# Exploring a minibinder's interface with an ART-PolyVal-like protein

The target is an ART-PolyVal-like domain-containing protein from Bacteroidota.

Target sequence: MNTQISISDTVFYHGTNANFDNFDISMRGSNTEWSNTVHGFFFADKIENALLFGERIIKARLSLKNPIDLRLESIFSIQSQASTIWEILTGEILSNEEALYTLNEEIGLGELGELRDALDTEDANAILVEKGYDGILSSLGNEQIEYIVFSVNQIEQLAN

Starting binder sequence: RSPAEKALFRIVWEAFPFRRRIDRMAGAGSITPEEAEAILKEYDEYVEEQIREVLEADEEEKR

A model of the two together, with the target as the first chain:
């Protein structure tokens, strides 16, 4: 059985206590729970994970075609995105092959906080968009995935 | 990386989404800021203990 999730075939969930009818670009980075990352709008692929953030559940399909995978194992294994991660962390541009090698050689336990802080910035978002990424896969904990899209145009809200 | 290093990386990395979750709950009003601070303080102590346990187990295995 294939355990990979097909993003285009999956219903996603956004939990919020905020009272709004539609996602709006002006909500990016606001003090509402739905946009408290600098990158945009987050969703879970399981309703129970969305309920952590609010009792209102908004169902959606996502157009997420070229996400960067920022889960721990992916950061240290996926070569095709390594140059971008290294540029975000250091400002240096290396090839993907060199960046993956250097990430594995230079980033130890003491550097994980700096790496996380660098990835969660407006400057990081700008670099991600410039490189053609349209979202992020990140850890929600316990092997659960958080799906982040950068634009409201990527969200097809579904009727409940 | 060794099994111990992988375990330590996981413990440290997974603390970020937990902290974010607690911060989001406080922002939503599901818990007070004081409750969030107490939870995060207790969580930091838990993380330190998990790190210590990994390091102690690694030392025992090398014996």
């Amino acid at each position: 059985m294939n355990t990979q999730i097909s993003i285009s075939d999956t219903v996603f969930y956004h939990g919020t206590n905020a009272n709004f009818d539609n996602f709006d670009i002006s909500m990016r980075g606001s003090n509402t729970e739905w946009s408290n990352t600098v990158h945009g709008f987050f969703f879970a692929d399981k309703i129970e994970n969305a309920l952590l953030f609010g009792e209102r559940i908004i169902k959606a399909r996502l157009s997420l075609k070229n996400p960067i995978d920022l889960r721990l194992e992916s950061i240290f294994s996926i070569q095709s995105q390594a140059s971008t991660i290294w540029e975000i962390l250091t400002g240096e541009i290396l090839s993907n092959e060199e960046a993956l090698y250097t990430l594995n050689e230079e980033i130890g336990l003491g550097e994980l906080g700096e790496l996380r802080d660098a990835l969660d910035t407006e400057d990081a978002n700008a670099i991600l968009v410039e490189k053609g990424y349209d979202g992020i896969l990140s850890s929600l904990g316990n092997e659960q995935i958080e799906y982040i899209v950068f634009s409201v145009n990527q969200i097809e809200q579904l009727a409940n | 990386r060794s099994p111990a290093e992988k375990a330590l990386f996981r413990i440290v990395w997974e603390a970020f989404p937990f902290r974010r979750r607690i911060d989001r709950m406080a922002g939503a009003g599901s818990i007070t800021p004081e409750e969030a601070e107490a939870i995060l303080k207790e969580y930091d102590e838990y993380v330190e203990e998990q790190i210590r346990e990994v390091l102690e187990a690694d030392e025992e295995e090398k014996r």

Every structure here, like every gain, loss or unchanged result, is a computed estimate rather than a measurement.

## 1. Arg1Glu + Ala28Glu

The binder's Arg1, in the opening loop, lies against target Phe76 and hydrogen bonds to Asn104 and the Ile107 backbone. Ala28, in the binder's first helix, grazes target Asn17 and Phe53.

This candidate ranks lower than the start, which remains the working design. Glu1 makes no lasting contact, and Glu28 only brushes target Asn31. Losing the arginine's interactions may contribute, although the substitutions cannot be judged separately.

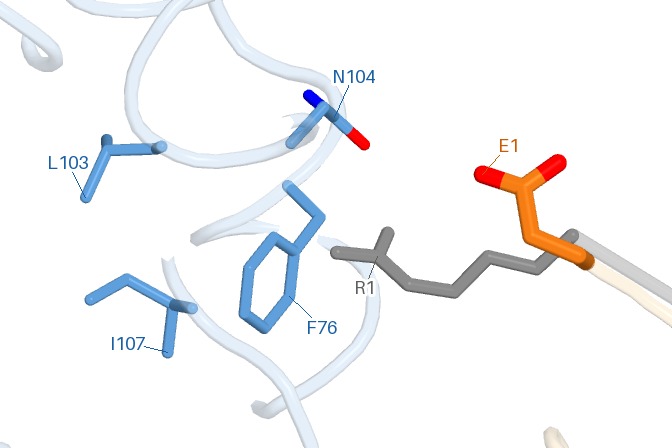
Arg1Glu near target Phe76, Asn104 and Ile107, with the old side chain gray, the new one orange and target residues blue. In every panel, a dashed line is a polar contact in that particular model; the description keeps to bonds found in a majority of the models.

## 2. Arg1Trp + Phe9Ile

Arg1 changes again, now with Phe9, a first-helix residue nestled among target Leu72, Phe76, Gly108, Leu109 and Leu112.

The candidate is predicted to bind worse. Trp1 still meets target Phe76 but lacks the arginine's hydrogen bonds, while Ile9 no longer reaches Phe76 or Gly108. The shorter, branched isoleucine may cover this hydrophobic patch less well.

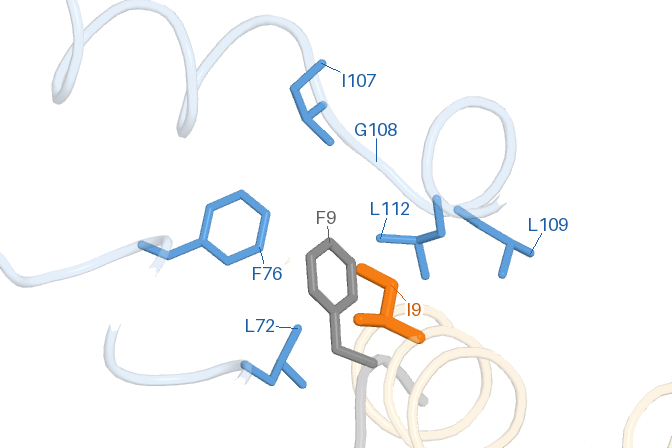
Phe9Ile among target Leu72, Phe76, Leu109 and Leu112.

## 3. Trp13Ile + Phe16Leu + Arg21Leu

Along the binder's first helix, Trp13 contacts target Leu72, Ile75, Leu112, Leu115 and Arg116, and Phe16 covers target Leu112, Gly113 and Arg116. Arg21 touches target Leu52 and Phe53 and hydrogen bonds to the Leu140 backbone.

Together, these substitutions rank lower. Ile13 reaches only target Leu72, Leu16 shifts to target Leu72 and Leu112, and Leu21 lacks the hydrogen bond. Reduced aromatic surface and the missing polar contact are both plausible costs.

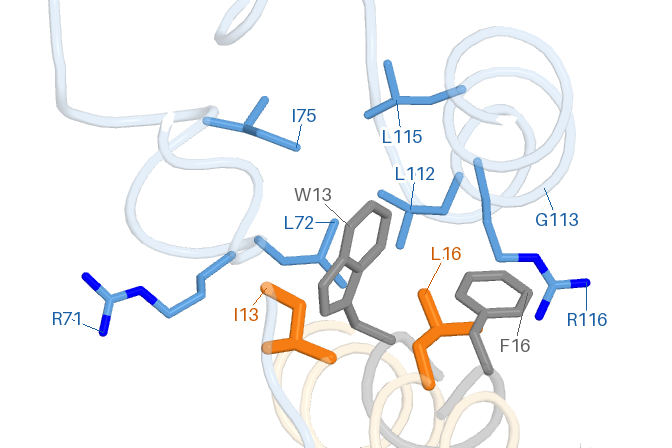
Trp13Ile + Phe16Leu beside target Leu72, Ile75, Leu112 and Arg116.

## 4. Phe9Met + Arg21Asn

The binder's Phe9 occupies the patch around target Phe76 and Leu109, while its Arg21 spans target Leu52, Phe53 and the Leu140 backbone.

This pair is predicted to bind better and enters the working design. Met9 keeps the phenylalanine's contacts except target Leu72. Asn21 retains target Phe53 and the Leu140 hydrogen bond. The binder's Trp13 also gains contact with target Leu119 and a bond to the Leu70 backbone. Flexible methionine and compact asparagine may let the helix settle more comfortably, but neither can take sole credit.

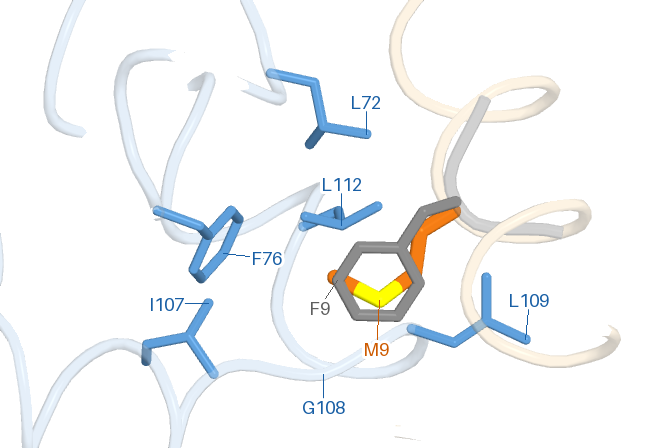
Phe9Met among target Phe76, Gly108, Leu109 and Leu112.

## 5. Glu59Ala

Glu59 sits in the binder's second helix and has no persistent partner on the target.

The ranking is essentially unchanged, and the substitution is not kept. Ala59 is equally uninvolved, as expected for a position outside the interface.

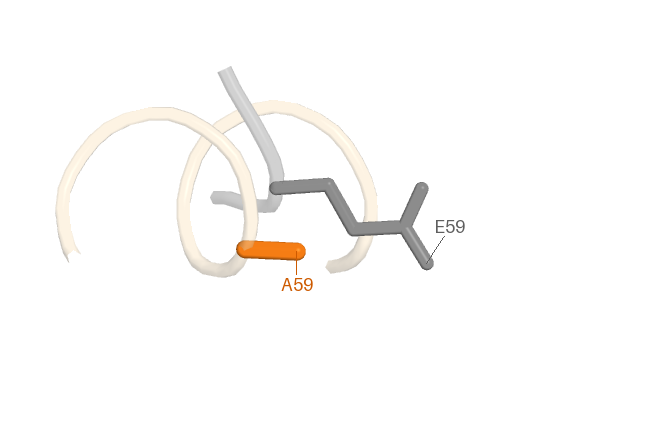
Glu59Ala, with no target residue near enough to draw.

## 6. Asn21Leu

The binder's Asn21 rests against target Phe53 and hydrogen bonds to the Leu140 backbone.

With leucine here, the candidate ranks lower. Leu21 touches target Leu52 and Phe53, but its side chain cannot form hydrogen bonds. Because nothing else is substituted, this suggests that the bond to Leu140 is worth more than extra hydrophobic contact.

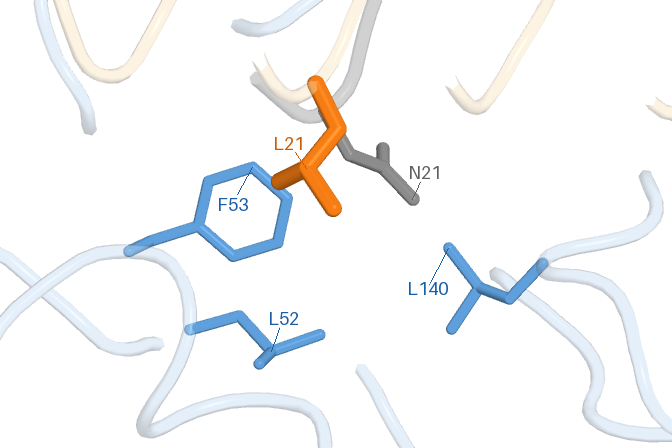
Asn21Leu beside target Leu52, Phe53 and Leu140.

## 7. Met9Gly + Phe16Tyr + Asn21Phe

Met9 fills the patch around target Phe76, Phe16 lies over target Leu112 and Arg116, and Asn21 bonds to the target's Leu140 backbone.

The combination is predicted to bind far worse. The binder cannot be placed reliably on the target, so there are no new contacts to interpret. On chemical grounds, glycine removes a hydrophobic side chain and tends to destabilize helices, while Phe21 cannot replace the asparagine's hydrogen bond.

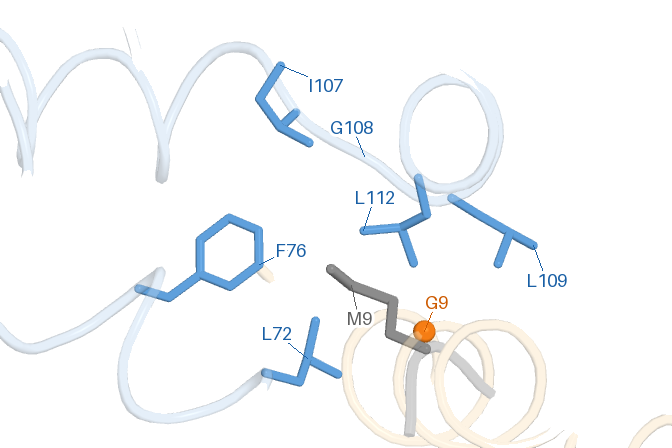
Met9Gly with target Phe76, Leu109 and Leu112.

## 8. Trp13Val + Met25Ile + Gly27Asn

The binder's Trp13 is surrounded by target residues including Leu72, Ile75, Leu112 and Leu115. Further along its helix, Met25 touches target Leu52 and Phe53, and Gly27 skims target Glu33.

This candidate ranks much lower. Ile25 preserves the methionine's contacts and Asn27 finds no stable partner, but Val13 retains only target Leu72. The likeliest explanation is that valine leaves much of the tryptophan's space empty.

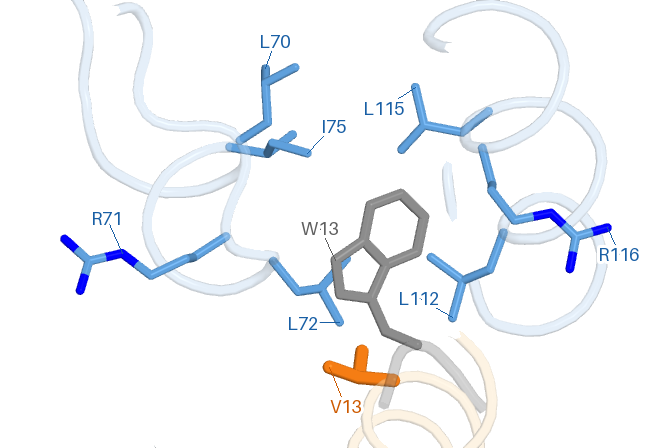
Trp13Val among target Leu72, Ile75, Leu112 and Leu115.

## 9. Asp23Glu + Ala28Ser + Glu59Ala

Neither Asp23, in the binder's first helix, nor Glu59 engages the target consistently. Ala28 makes glancing contact with target Asn17 and Phe53.

The candidate ranks higher, and all three substitutions are carried forward. Ser28 hydrogen bonds to the backbone of target Phe53, and its own backbone bonds to target Asn17. Glu23 and Ala59 remain unengaged. With Glu59Ala neutral alone, the small, polar serine is the most plausible contributor, although it is not tested separately.

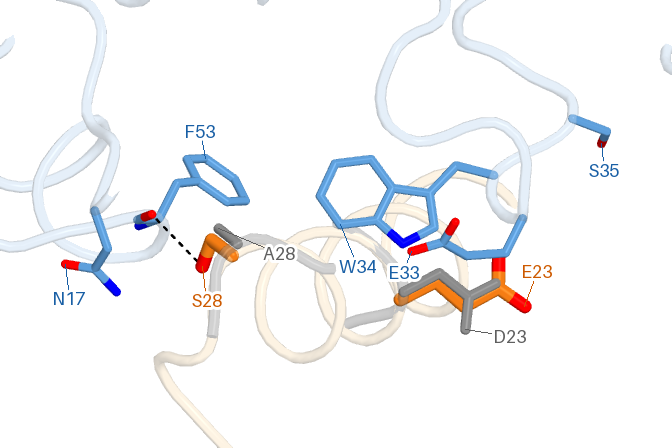
Ala28Ser + Asp23Glu with target Asn17, Trp34 and Phe53.

## 10. Asn21Asp + Glu23Gln + Ser28Arg

The binder's Asn21 bonds to target Leu140, its Ser28 bonds to target Asn17 and Phe53, and its Glu23 has no regular partner.

Predicted binding is far worse. Asp21 loses the Leu140 bond, probably because a carboxylate cannot donate a hydrogen to a backbone carbonyl. Arg28 keeps the bond to target Phe53 but not to Asn17. A new contact between Gln23 and target Trp34 evidently does not compensate.

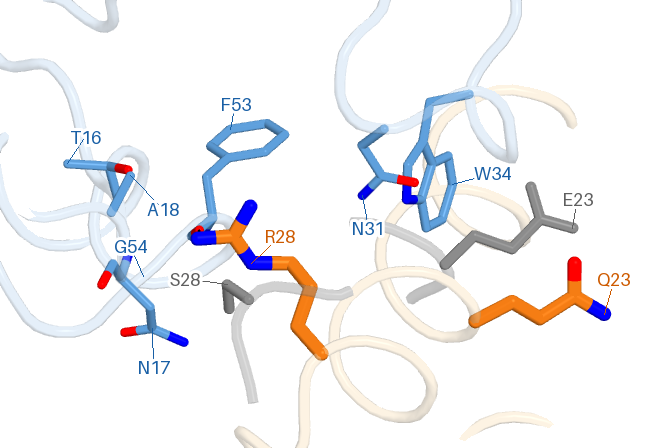
Ser28Arg + Glu23Gln near target Asn17, Trp34 and Phe53.

## 11. Pro17Asp

Pro17 lies within the binder's first helix, against target Ser139.

Aspartate here ranks higher and joins the working design. Asp17 forms a salt bridge with target Arg116. Nearby, binder Arg20 gains a hydrogen bond to target Ser138 and binder Arg24 to target Asn36, although binder Glu14 loses its bond to target Ser139. The negative charge probably eases repulsion between target Arg116 and binder Arg20. Removing proline may also steady the helix.

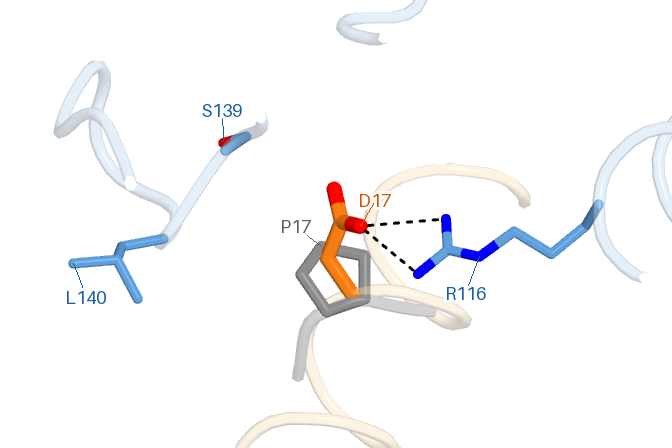
Pro17Asp beside target Arg116, Ser139 and Leu140.

## 12. Phe16Tyr + Arg20Tyr + Arg24Gly

Phe16 covers target Leu112, Gly113 and Arg116. Both binder arginines, also in the first helix, form salt bridges with target Glu146. Arg20 additionally bonds to target Ser138 and Ser139, while Arg24 bonds to target Asn36 and leans on Phe42 and Phe53.

The result ranks far lower. Tyr16 keeps the phenylalanine's contacts, but Tyr20 turns toward target Thr37, Val38 and Asp120, and Gly24 hardly reaches the target. Hydrogen bonds from binder Asn21 and Ser28 also disappear. Dismantling the polar network around target Glu146 is the probable cause.

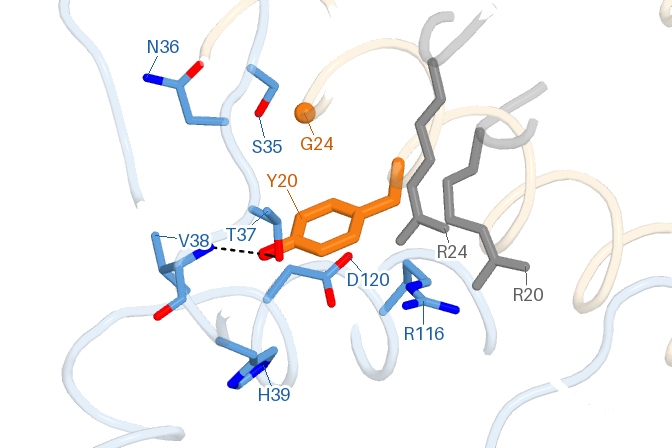
Arg20Tyr + Arg24Gly with target Asn36, Thr37, Val38 and Asp120.

## 13. Trp13Glu + Glu23Ile

The binder's Trp13 sits in the hydrophobic site beside target Arg116, whereas its Glu23 only brushes target Asn31 and Asn36.

This candidate is predicted to bind much worse. Glu13 forms a salt bridge with target Arg116 but otherwise keeps only Leu72, and Ile23 makes no sustained contact. A new charge pair apparently cannot replace the broad surface of the tryptophan ring.

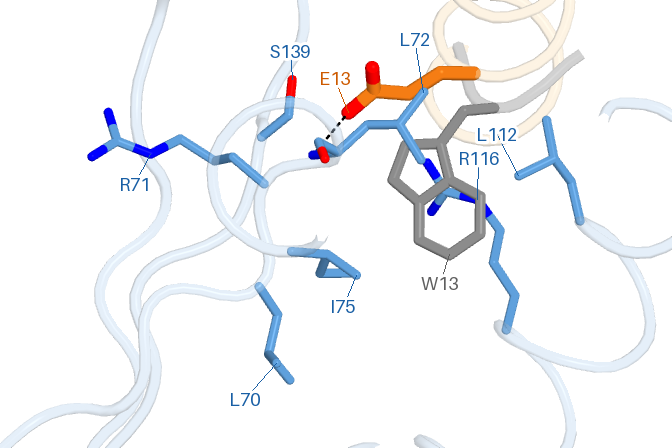
Trp13Glu among target Leu72, Ile75, Leu112 and Arg116.

## 14. Arg10Pro + Lys41Arg

Arg10, in the binder's first helix, just reaches target Leu72. Lys41, in the second, does not engage the target.

The candidate ranks about level with the working design and is not adopted. Pro10 rests against target Leu72, and Arg41 stays uninvolved. Proline usually strains a helix, and the contacts do not clearly explain why it is tolerated here.

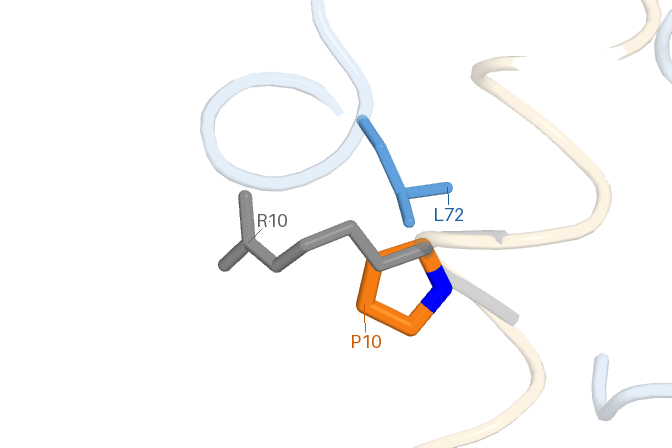
Arg10Pro beside target Leu72.

## 15. Ala26Ile + Ser30Met

Ala26, in the binder's first helix, has no lasting target contact. Ser30, in the following loop, touches target Phe53 and hydrogen bonds to the Leu52 backbone.

Predicted binding stays about the same, so the working design stands. Ile26 finds no partner, while Met30 gives up the hydrogen bond and lies along target Phe53 and Gly54. Binder Gly29 also loses its bond to target Asn17. The added contact may roughly offset these losses.

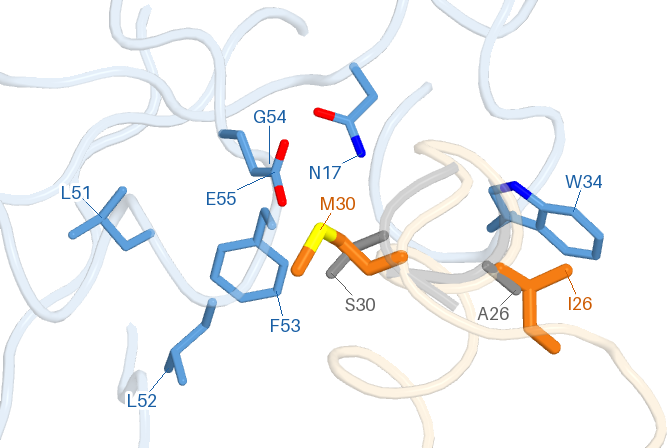
Ser30Met + Ala26Ile with target Asn17, Leu52, Phe53 and Gly54.

## 16. Met9Ala + Asp17His + Glu23Tyr

Met9 contacts target Phe76, Gly108, Leu109 and Leu112. The binder's Asp17 pairs with target Arg116, and its Glu23 grazes target Asn31 and Asn36.

These substitutions rank far lower. Ala9 scarcely reaches the hydrophobic patch, His17 touches target Ser139 without the salt bridge, and Tyr23 meets target Trp34. Losing both the methionine's bulk and the charge pair probably outweighs the new ring contacts.

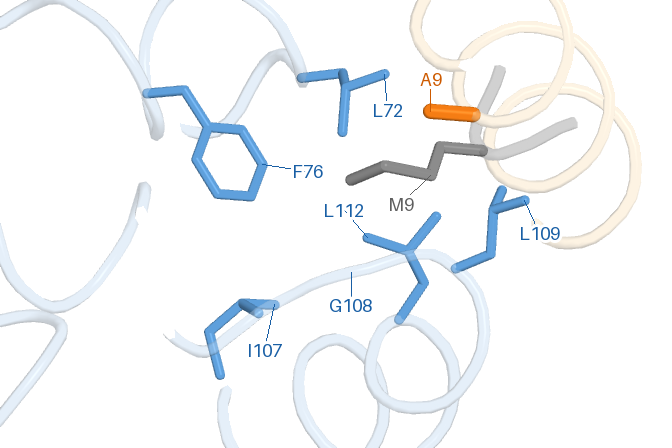
Met9Ala among target Leu72, Phe76, Leu109 and Leu112.

## 17. Phe16Gln + Ser30Leu

The binder's Phe16 spans target Leu112, Gly113 and Arg116, while its Ser30 engages target Leu52 and Phe53.

The pair is predicted to bind far worse. Gln16 hydrogen bonds to target Arg116 but leaves Leu112 and Gly113, and binder Arg20 and Arg24 lose some hydrogen bonding. Leu30 touches target Phe53 and Gly54, as Met30 does in a neutral candidate, which points to the missing ring at position 16 as the likelier cost.

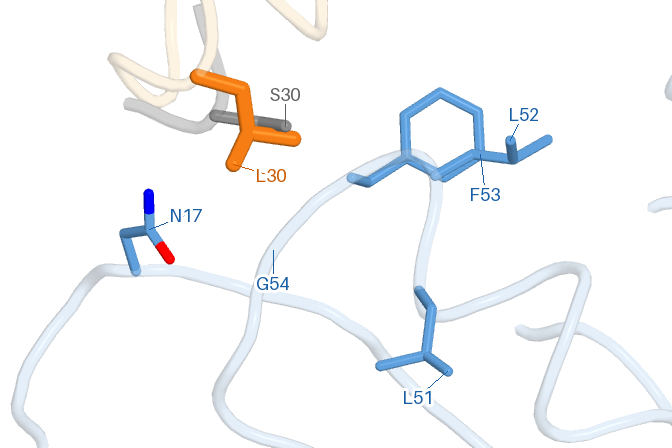
Ser30Leu near target Leu52, Phe53 and Gly54.

## What the predictions favor

The best design overall is candidate 11, which carries Phe9Met + Pro17Asp + Arg21Asn + Asp23Glu + Ala28Ser + Glu59Ala. It is predicted to bind far better than the start, with a confidently modelled interface.

Final binder sequence: RSPAEKALMRIVWEAFDFRRNIERMAGSGSITPEEAEAILKEYDEYVEEQIREVLEADAEEKR

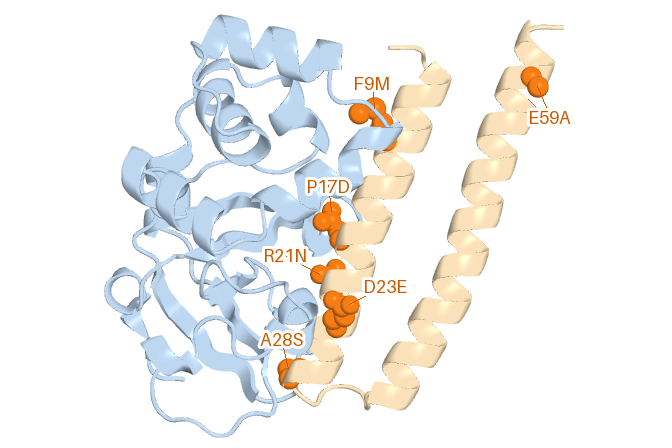
The final complex, with the target pale blue, the binder pale orange and side chains that differ from the start as orange spheres.

The predictions favor a binder whose first helix presents a hydrophobic stretch followed by a polar one. Met9, Trp13 and Phe16, supported by Leu8 and Val12, cover the target surface around Leu72, Phe76, Leu109 and Leu112. Position 9 appears to suit a long nonpolar side chain, and positions 13 and 16 aromatic rings, although this evidence comes from combined substitutions.

In the polar stretch, the favored binder has an acidic residue at 17 facing target Arg116, and arginines at 20 and 24 facing target Glu146. Compact hydrogen bond donors, Asn21 and Ser28, reach the target's backbone at Leu140 and Phe53 respectively. Binder positions 10, 26, 30, 41 and 59 tolerate the substitutions tried.

The predictions argue against shrinking the hydrophobic anchors or making them polar, removing the central arginines, or leaving position 21 without a hydrogen bond donor, even when the replacement makes a new contact of its own.